Scientist: How does an antibody grip a mostly helical surface where polar and charged side chains, which water already satisfies, lie among aromatic and aliphatic ones? That is the problem posed by this site on the chaperonin-like RbcX protein from Streptophyta.

The target sequence is: MFVPGFGEKSPEAKAADSLHNFFTFTALKIVLSQLQSYNPDAYKDLMEFAQKSPLKDGDEFVHQLMRVSPQHKTLAMRILEVRSAYASEDFEWDNVQKLSKKRMEESNTKVLREFLQQSSGMS

The starting antibody Fv is: VH: DVQLKQSGPGLVQPSQSLSITCTVSGFRSPLPVIHWVRQSPGKGLEWLGVIFSDDSKSYNAAFISRLTISKDNSKSQVFFKMNSLQANDTGIYYCGRDRVGRPMAYWGQGTSVTVSS VL: DIQMTQTTSSLSASLGDRVTISCRASQDVDDRFNWYQQKPDGTVKLLIYYASGLNSGVPSRFSGSGSGTDYSLTISNLEQEDIATYFCQQNLKAPPTFGGGTKLEIK

The two are predicted to dock like this:
Amino acid sequence: MFVPGFGEKSPEAKAADSLHNFFTFTALKIVLSQLQSYNPDAYKDLMEFAQKSPLKDGDEFVHQLMRVSPQHKTLAMRILEVRSAYASEDFEWDNVQKLSKKRMEESNTKVLREFLQQSSGMS
Amino acid sequence: DVQLKQSGPGLVQPSQSLSITCTVSGFRSPLPVIHWVRQSPGKGLEWLGVIFSDDSKSYNAAFISRLTISKDNSKSQVFFKMNSLQANDTGIYYCGRDRVGRPMAYWGQGTSVTVSS
Amino acid sequence: DIQMTQTTSSLSASLGDRVTISCRASQDVDDRFNWYQQKPDGTVKLLIYYASGLNSGVPSRFSGSGSGTDYSLTISNLEQEDIATYFCQQNLKAPPTFGGGTKLEIK
Repeated sequence: MFVPGFGEKSPEAKAADSLHNFFTFTALKIVLSQLQSYNPDAYKDLMEFAQKSPLKDGDEFVHQLMRVSPQHKTLAMRILEVRSAYASEDFEWDNVQKLSKKRMEESNTKVLREFLQQSSGMS
Repeated sequence: DVQLKQSGPGLVQPSQSLSITCTVSGFRSPLPVIHWVRQSPGKGLEWLGVIFSDDSKSYNAAFISRLTISKDNSKSQVFFKMNSLQANDTGIYYCGRDRVGRPMAYWGQGTSVTVSS
Repeated sequence: DIQMTQTTSSLSASLGDRVTISCRASQDVDDRFNWYQQKPDGTVKLLIYYASGLNSGVPSRFSGSGSGTDYSLTISNLEQEDIATYFCQQNLKAPPTFGGGTKLEIK
């Protein structure tokens, strides 16, 4: 249950945070792929940073990246732009909703069926 | 609708400069990645260069001495300038925009350039 | 530079046919491989990205396959609007490079 004023986020806000992190690290992978092709020096620098950094909180990752150097700040800005573009242009929001609902229905049916088979089917 | 509209002259004298403007519309975000490619009878499709959202650039080594790519984000425009054109620079010049994960997903209409004496 | 070879420069086929266009890279491109369609009027579209990903708005009769150095574009159930030149491209290493193109005609 969400309680205003106690710092606890609503379930939807927590889910949005998870998607936000997913978009951030997906954007990192996309930027790395671009740099690998067009700017190998920047690729090496960003990869070294990413290998040494926790890939948990997307905004914290970007904030720490901005503080490394002016060149890293530029890469961080690019990650933010790619994150926004991916979320708005390429991510299939409706399909994710459909897949999640289908996965839940299939899993619920499987779990219940296995329980009922164990309980009655000792057959 | 996403559009890349190109403007610039079609006939160029030898040793003159070519300037083409690519105007991007139909997007809300800034110009993230814009490539320039040309097509010529002798060499087919050739990549010329790219400008990224952070203004970093990469040029084909064969053109780096005479090619400049720049942009104006407030106008959603990318500028292509190539100096010292010769007859073998005759061809069709395209700008192209990446979609995330999809190289040159959108192309301009092309600018036909003829270099004649 | 990575060289991209399309050995078939011109191909004729009938409506409804299944057509395969091949392209070979001079070295492994790790699926950083794309297909473009150029119509006779000069308009160019991305068809396939990352070897097999179908771009938005491209009919499902188009498909890409292959890996390493050898890649193919397949058009099933060929239609009149598929008259075009098809170019492969690698974008693993700059400069990105294109194949010479395969011009497809309907007989």

Colleague: Every structure and outcome here is computed, and none is measured. HC and LC mark the antibody's heavy and light chains, each numbered sequentially; residues without a chain label are the target's.

Scientist: HC S56, in CDR-H2, only grazes R78. What does HC S56→E do?

Colleague: It is predicted to improve binding. The glutamate forms a salt bridge with R78 and a hydrogen bond to N39, probably because it has the reach and charge that serine lacks. This becomes the working design.

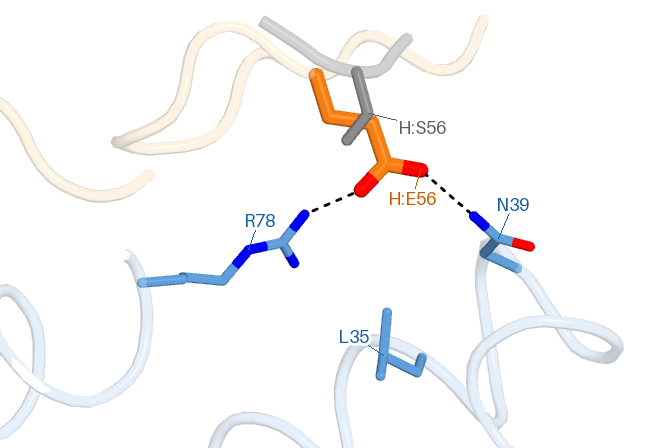
HC S56→E beside L35, N39 and R78, with the old side chain gray, the new one orange and target residues blue. In every panel, a dashed line is a polar contact in that particular model; only those that persist from model to model count as bonds in the text.

Scientist: In CDR-L3, LC P96 rests against Y38. What about LC P96→D?

Colleague: Predicted affinity is higher, so the substitution stays. Aspartate still lies against Y38 and adds a hydrogen bond, which likely satisfies the tyrosine's hydroxyl as proline cannot.

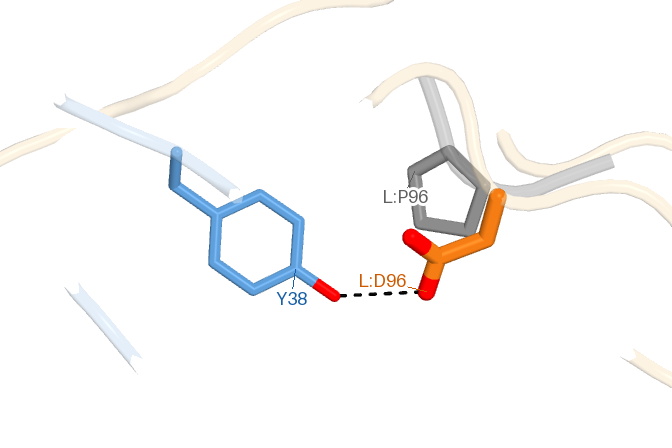
LC P96→D with Y38.

Scientist: HC F52, in CDR-H2, nestles against Q34, Y38 and R78. How does HC F52→Y fare?

Colleague: It is predicted to impair binding severely and is dropped. Tyrosine touches Q34 and Y38 but loses R78. Elsewhere, HC H35 leaves Y38, HC E56 no longer leans on N39, and LC R32 loses its hydrogen bond to S37. The spot may be too snug for an added hydroxyl.

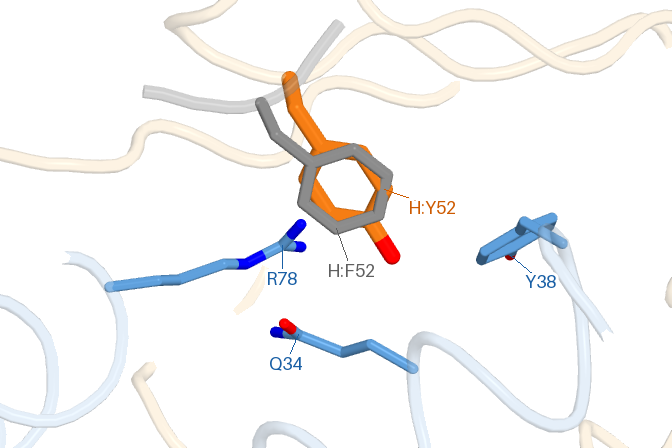
HC F52→Y with Q34, Y38 and R78.

Scientist: And HC F52→K, replacing that same ring and its contacts?

Colleague: Predicted affinity is far lower, so phenylalanine remains. The complex cannot be placed reliably, leaving no contacts to interpret. Plausibly, a flexible cation near R78 is a poor stand-in for a flat, nonpolar ring.

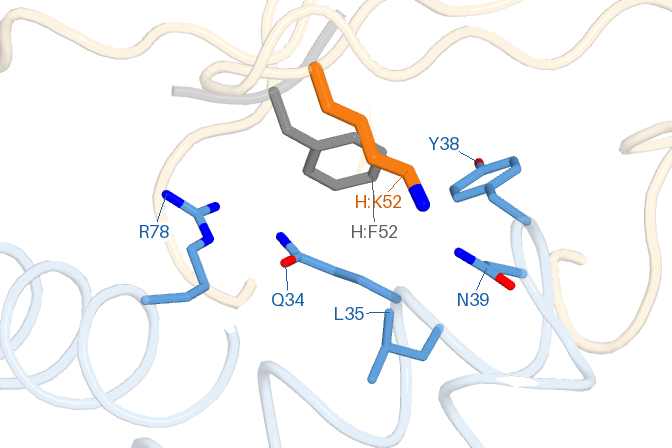
HC F52→K with Q34, L35, Y38, N39 and R78.

Scientist: Next is HC P30→R + HC L31→Y + HC M104→I. In CDR-H1 the proline touches E81, while the leucine, like the methionine in CDR-H3, has no lasting hold on the target.

Colleague: Together they are predicted to improve binding, and all are carried forward. HC Y31 hydrogen-bonds to Q34 and lies against V82, HC R30 merely brushes E81, and HC I104 stays out of contact. HC S29 gains A85 and E89, while HC V100 loses I30 and D90. The tyrosine is a plausible contributor, but this step cannot apportion credit.

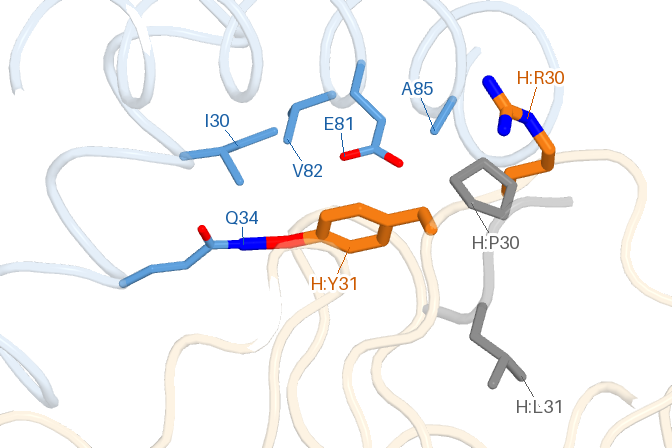
HC L31→Y and HC P30→R near Q34, E81 and V82, with the old binder laid onto the new pose.

Scientist: HC S53 hydrogen-bonds to E81, and HC E56 engages N39 and R78. What comes of HC S53→G + HC E56→R?

Colleague: Predicted affinity falls, and the pair is discarded. Glycine loses E81, arginine only rests against N39, and HC S29 lets go of A85 and E89. Putting a positive charge beside R78 probably hurts, though the missing serine hydroxyl could matter too.

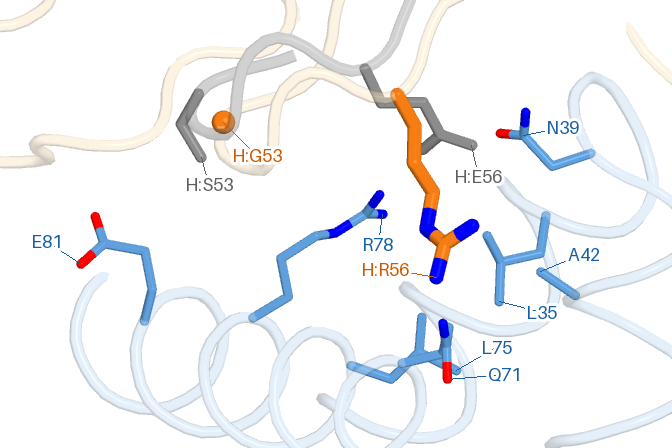
HC S53→G and HC E56→R near N39, R78 and E81.

Scientist: HC S58, also in CDR-H2, lies against Y38. What happens with HC S58→A?

Colleague: Predicted affinity is essentially unchanged, and the working design keeps serine. Alanine makes the same contact, suggesting that the hydroxyl contributes little.

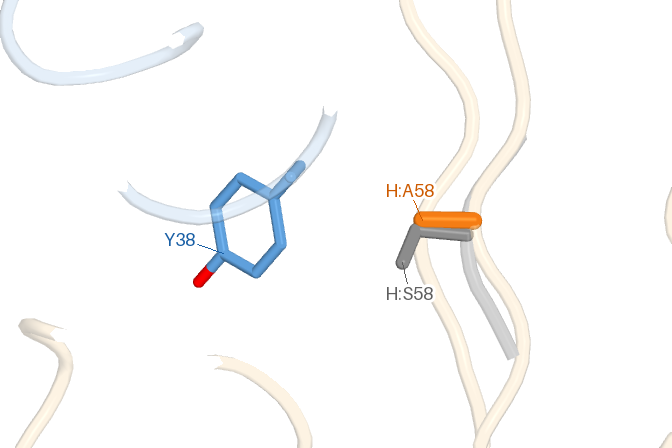
HC S58→A with Y38.

Scientist: Consider HC F52→I + LC D96→F. The old phenylalanine meets Q34, Y38 and R78, and the aspartate hydrogen-bonds to Y38.

Colleague: The pair is predicted to impair binding sharply, and neither is kept. No trustworthy arrangement of the complex emerges. Losing a ring on one side of Y38 and adding bulk on another might each spoil the fit.

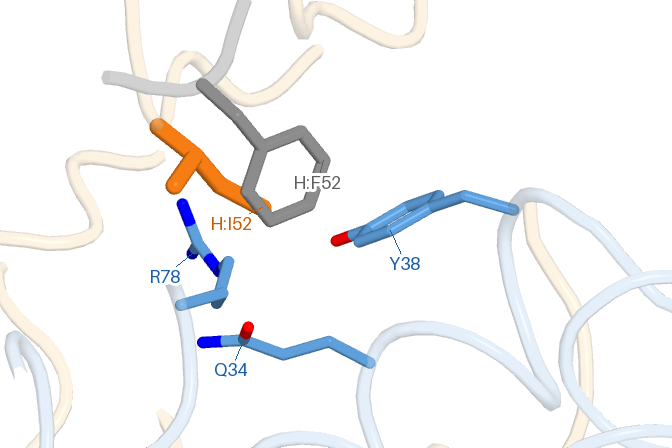
HC F52→I with Q34, Y38 and R78.

Scientist: HC V50 in CDR-H2 also touches Y38, which HC F52 contacts along with Q34 and R78. What about HC V50→I + HC F52→Y?

Colleague: Predicted affinity is lower, so the working design stands. Isoleucine keeps Y38 and HC V100 regains I30, but this time the tyrosine holds Q34 and R78 and loses Y38. In both settings, then, tyrosine seems unable to reproduce phenylalanine's whole fit. The isoleucine's own effect is unresolved.

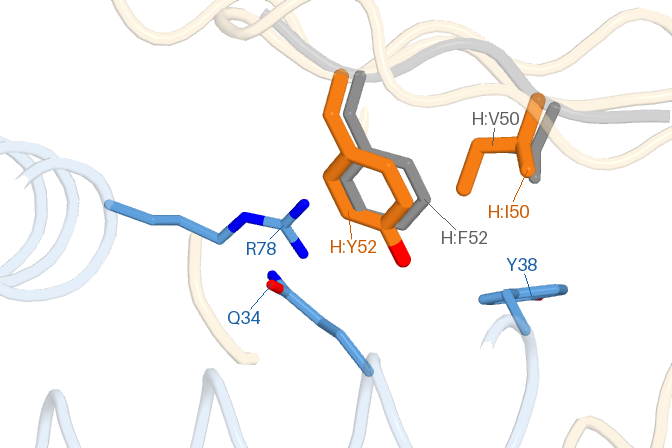
HC V50→I and HC F52→Y with Q34, Y38 and R78.

Scientist: In CDR-H3, HC V100 now sits against A85 and Y86. How does HC V100→K do?

Colleague: This substitution is predicted to impair binding and is set aside. Lysine touches Y86 and D90, but gives up A85 and forms no salt bridge. HC S29 loses A85 and E89, although HC F27 and HC R28 pick up E89. A compact nonpolar side chain probably suits this patch better.

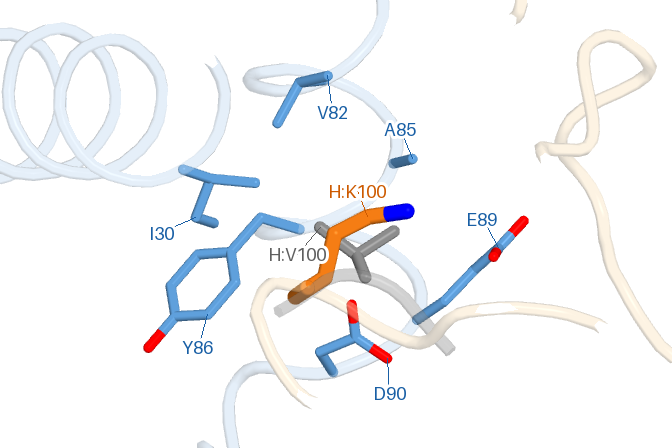
HC V100→K near A85, Y86, E89 and D90.

Scientist: Take HC P32→K + HC R102→N. The CDR-H1 proline makes no persistent target contact, and the CDR-H3 arginine just skims D90.

Colleague: Predicted affinity rises, and both join the working design. Asparagine hydrogen-bonds to S33, while lysine stays out of contact. HC F27 gains E89 and HC V100 gains D90, though HC R99 loses a hydrogen bond to the E89 backbone. The short amide may suit S33, but removing proline could also help by letting its loop adjust.

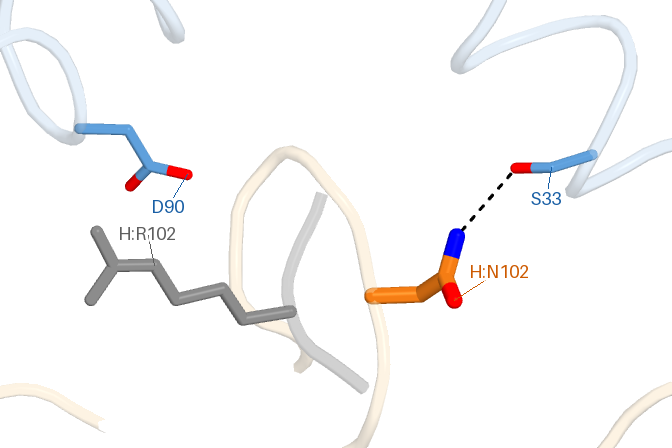
HC R102→N with S33 and D90.

Scientist: HC Y31 now hydrogen-bonds to Q34 and covers E81, V82 and A85. What does HC Y31→A show?

Colleague: Alone, it is predicted to impair binding, so tyrosine stays. Alanine retains only E81. HC R28 and LC R32 also loosen against S88 and S33 respectively, though HC V100 regains I30. That supports a contribution from tyrosine itself, without separating ring from hydroxyl.

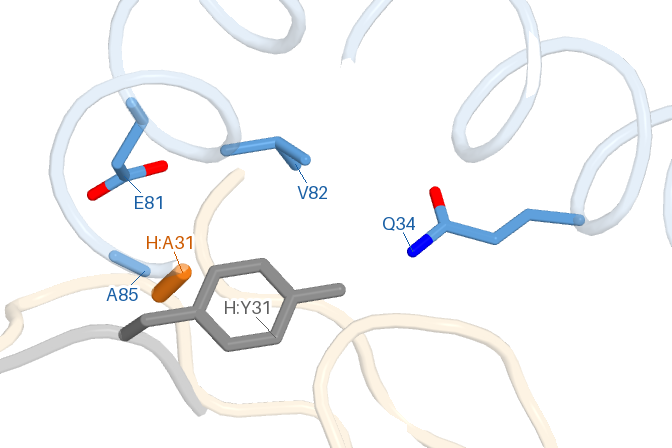
HC Y31→A with Q34, E81, V82 and A85.

Scientist: LC R32, in CDR-L1, hydrogen-bonds to the S33 backbone, Q36 and S37, and LC D96 does so to Y38. What about LC R32→Q + LC D96→L?

Colleague: Predicted affinity is lower, and both are left behind. Glutamine hardly reaches S33, and leucine touches Y38 without a hydrogen bond. HC H35 also slips from Y38, and HC E56 no longer leans on N39. The lost hydrogen bonds are a likely cause, but either substitution could dominate.

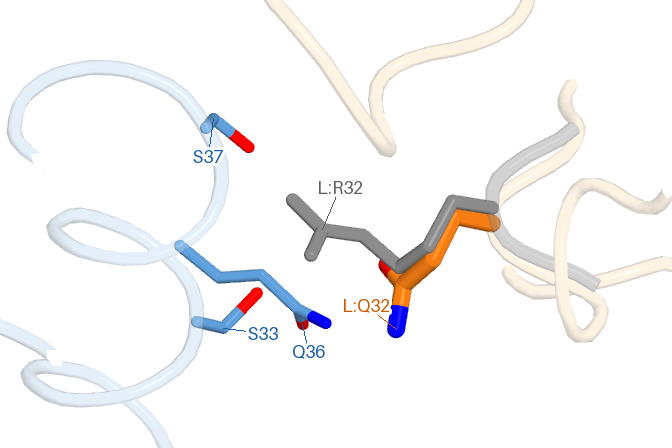
LC R32→Q with S33, Q36 and S37.

Scientist: LC L92, in CDR-L3, rests on Q36 while its backbone hydrogen-bonds to S37. What follows from LC L92→D?

Colleague: Predicted binding stays about level, and leucine is retained. Aspartate hydrogen-bonds to Q36, but the backbone bond to S37 disappears, and LC R32 trades its hydrogen bond to Q36 for one to S33. Gains and losses appear to cancel.

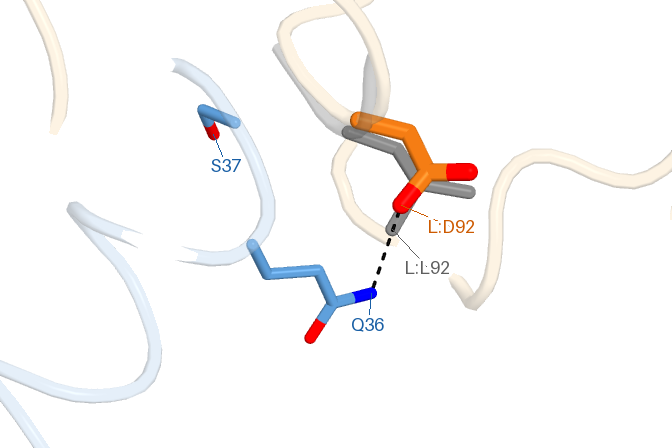
LC L92→D with Q36 and S37.

Scientist: Which design is best overall?

Colleague: The one carrying HC P30→R + HC L31→Y + HC P32→K + HC S56→E + HC R102→N + HC M104→I + LC P96→D. Its predicted affinity is far higher than the start's, and its interface is modelled with confidence.

Its sequence is: VH: DVQLKQSGPGLVQPSQSLSITCTVSGFRSRYKVIHWVRQSPGKGLEWLGVIFSDDEKSYNAAFISRLTISKDNSKSQVFFKMNSLQANDTGIYYCGRDRVGNPIAYWGQGTSVTVSS VL: DIQMTQTTSSLSASLGDRVTISCRASQDVDDRFNWYQQKPDGTVKLLIYYASGLNSGVPSRFSGSGSGTDYSLTISNLEQEDIATYFCQQNLKAPDTFGGGTKLEIK

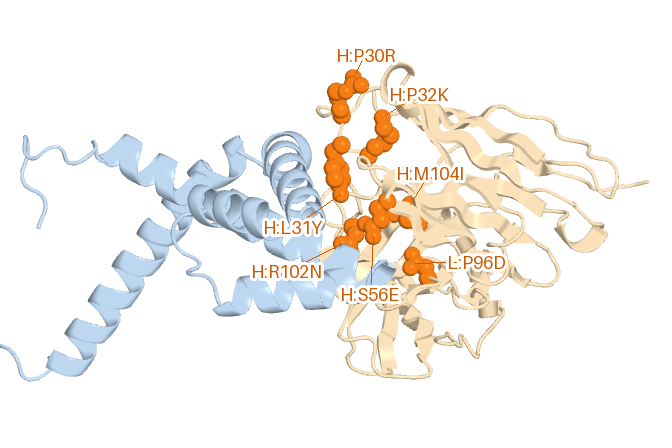
The whole final complex, with the target pale blue, the binder pale orange and side chains that differ from the start as orange spheres.

Scientist: So what does this target want from a binder?

Colleague: The predictions favor enclosing Y38, with phenylalanine at HC 52 and a small hydrogen-bond acceptor at LC 96, supported by HC H35, HC W47 and HC V50. They favor acids at HC 54 and HC 56 facing R78, tyrosine at HC 31 spanning Q34 and V82, and compact, nonpolar valine at HC 100 against A85 and Y86.

The best model also pairs HC R97 with E89 and HC R99 with D90, though neither is varied. LC R32, HC N102 and the CDR-L3 backbone supply hydrogen bonds to the helix bearing S33 and S37. HC 58 tolerates alanine, and LC 92 aspartate.

The predictions argue against replacing HC F52, even with tyrosine, shrinking HC Y31 to alanine, or putting lysine at HC 100. Less certainly, because the evidence comes from paired substitutions, they disfavor a positive charge at HC 56 and the loss of hydrogen-bonding side chains at HC 53, LC 32 and LC 96.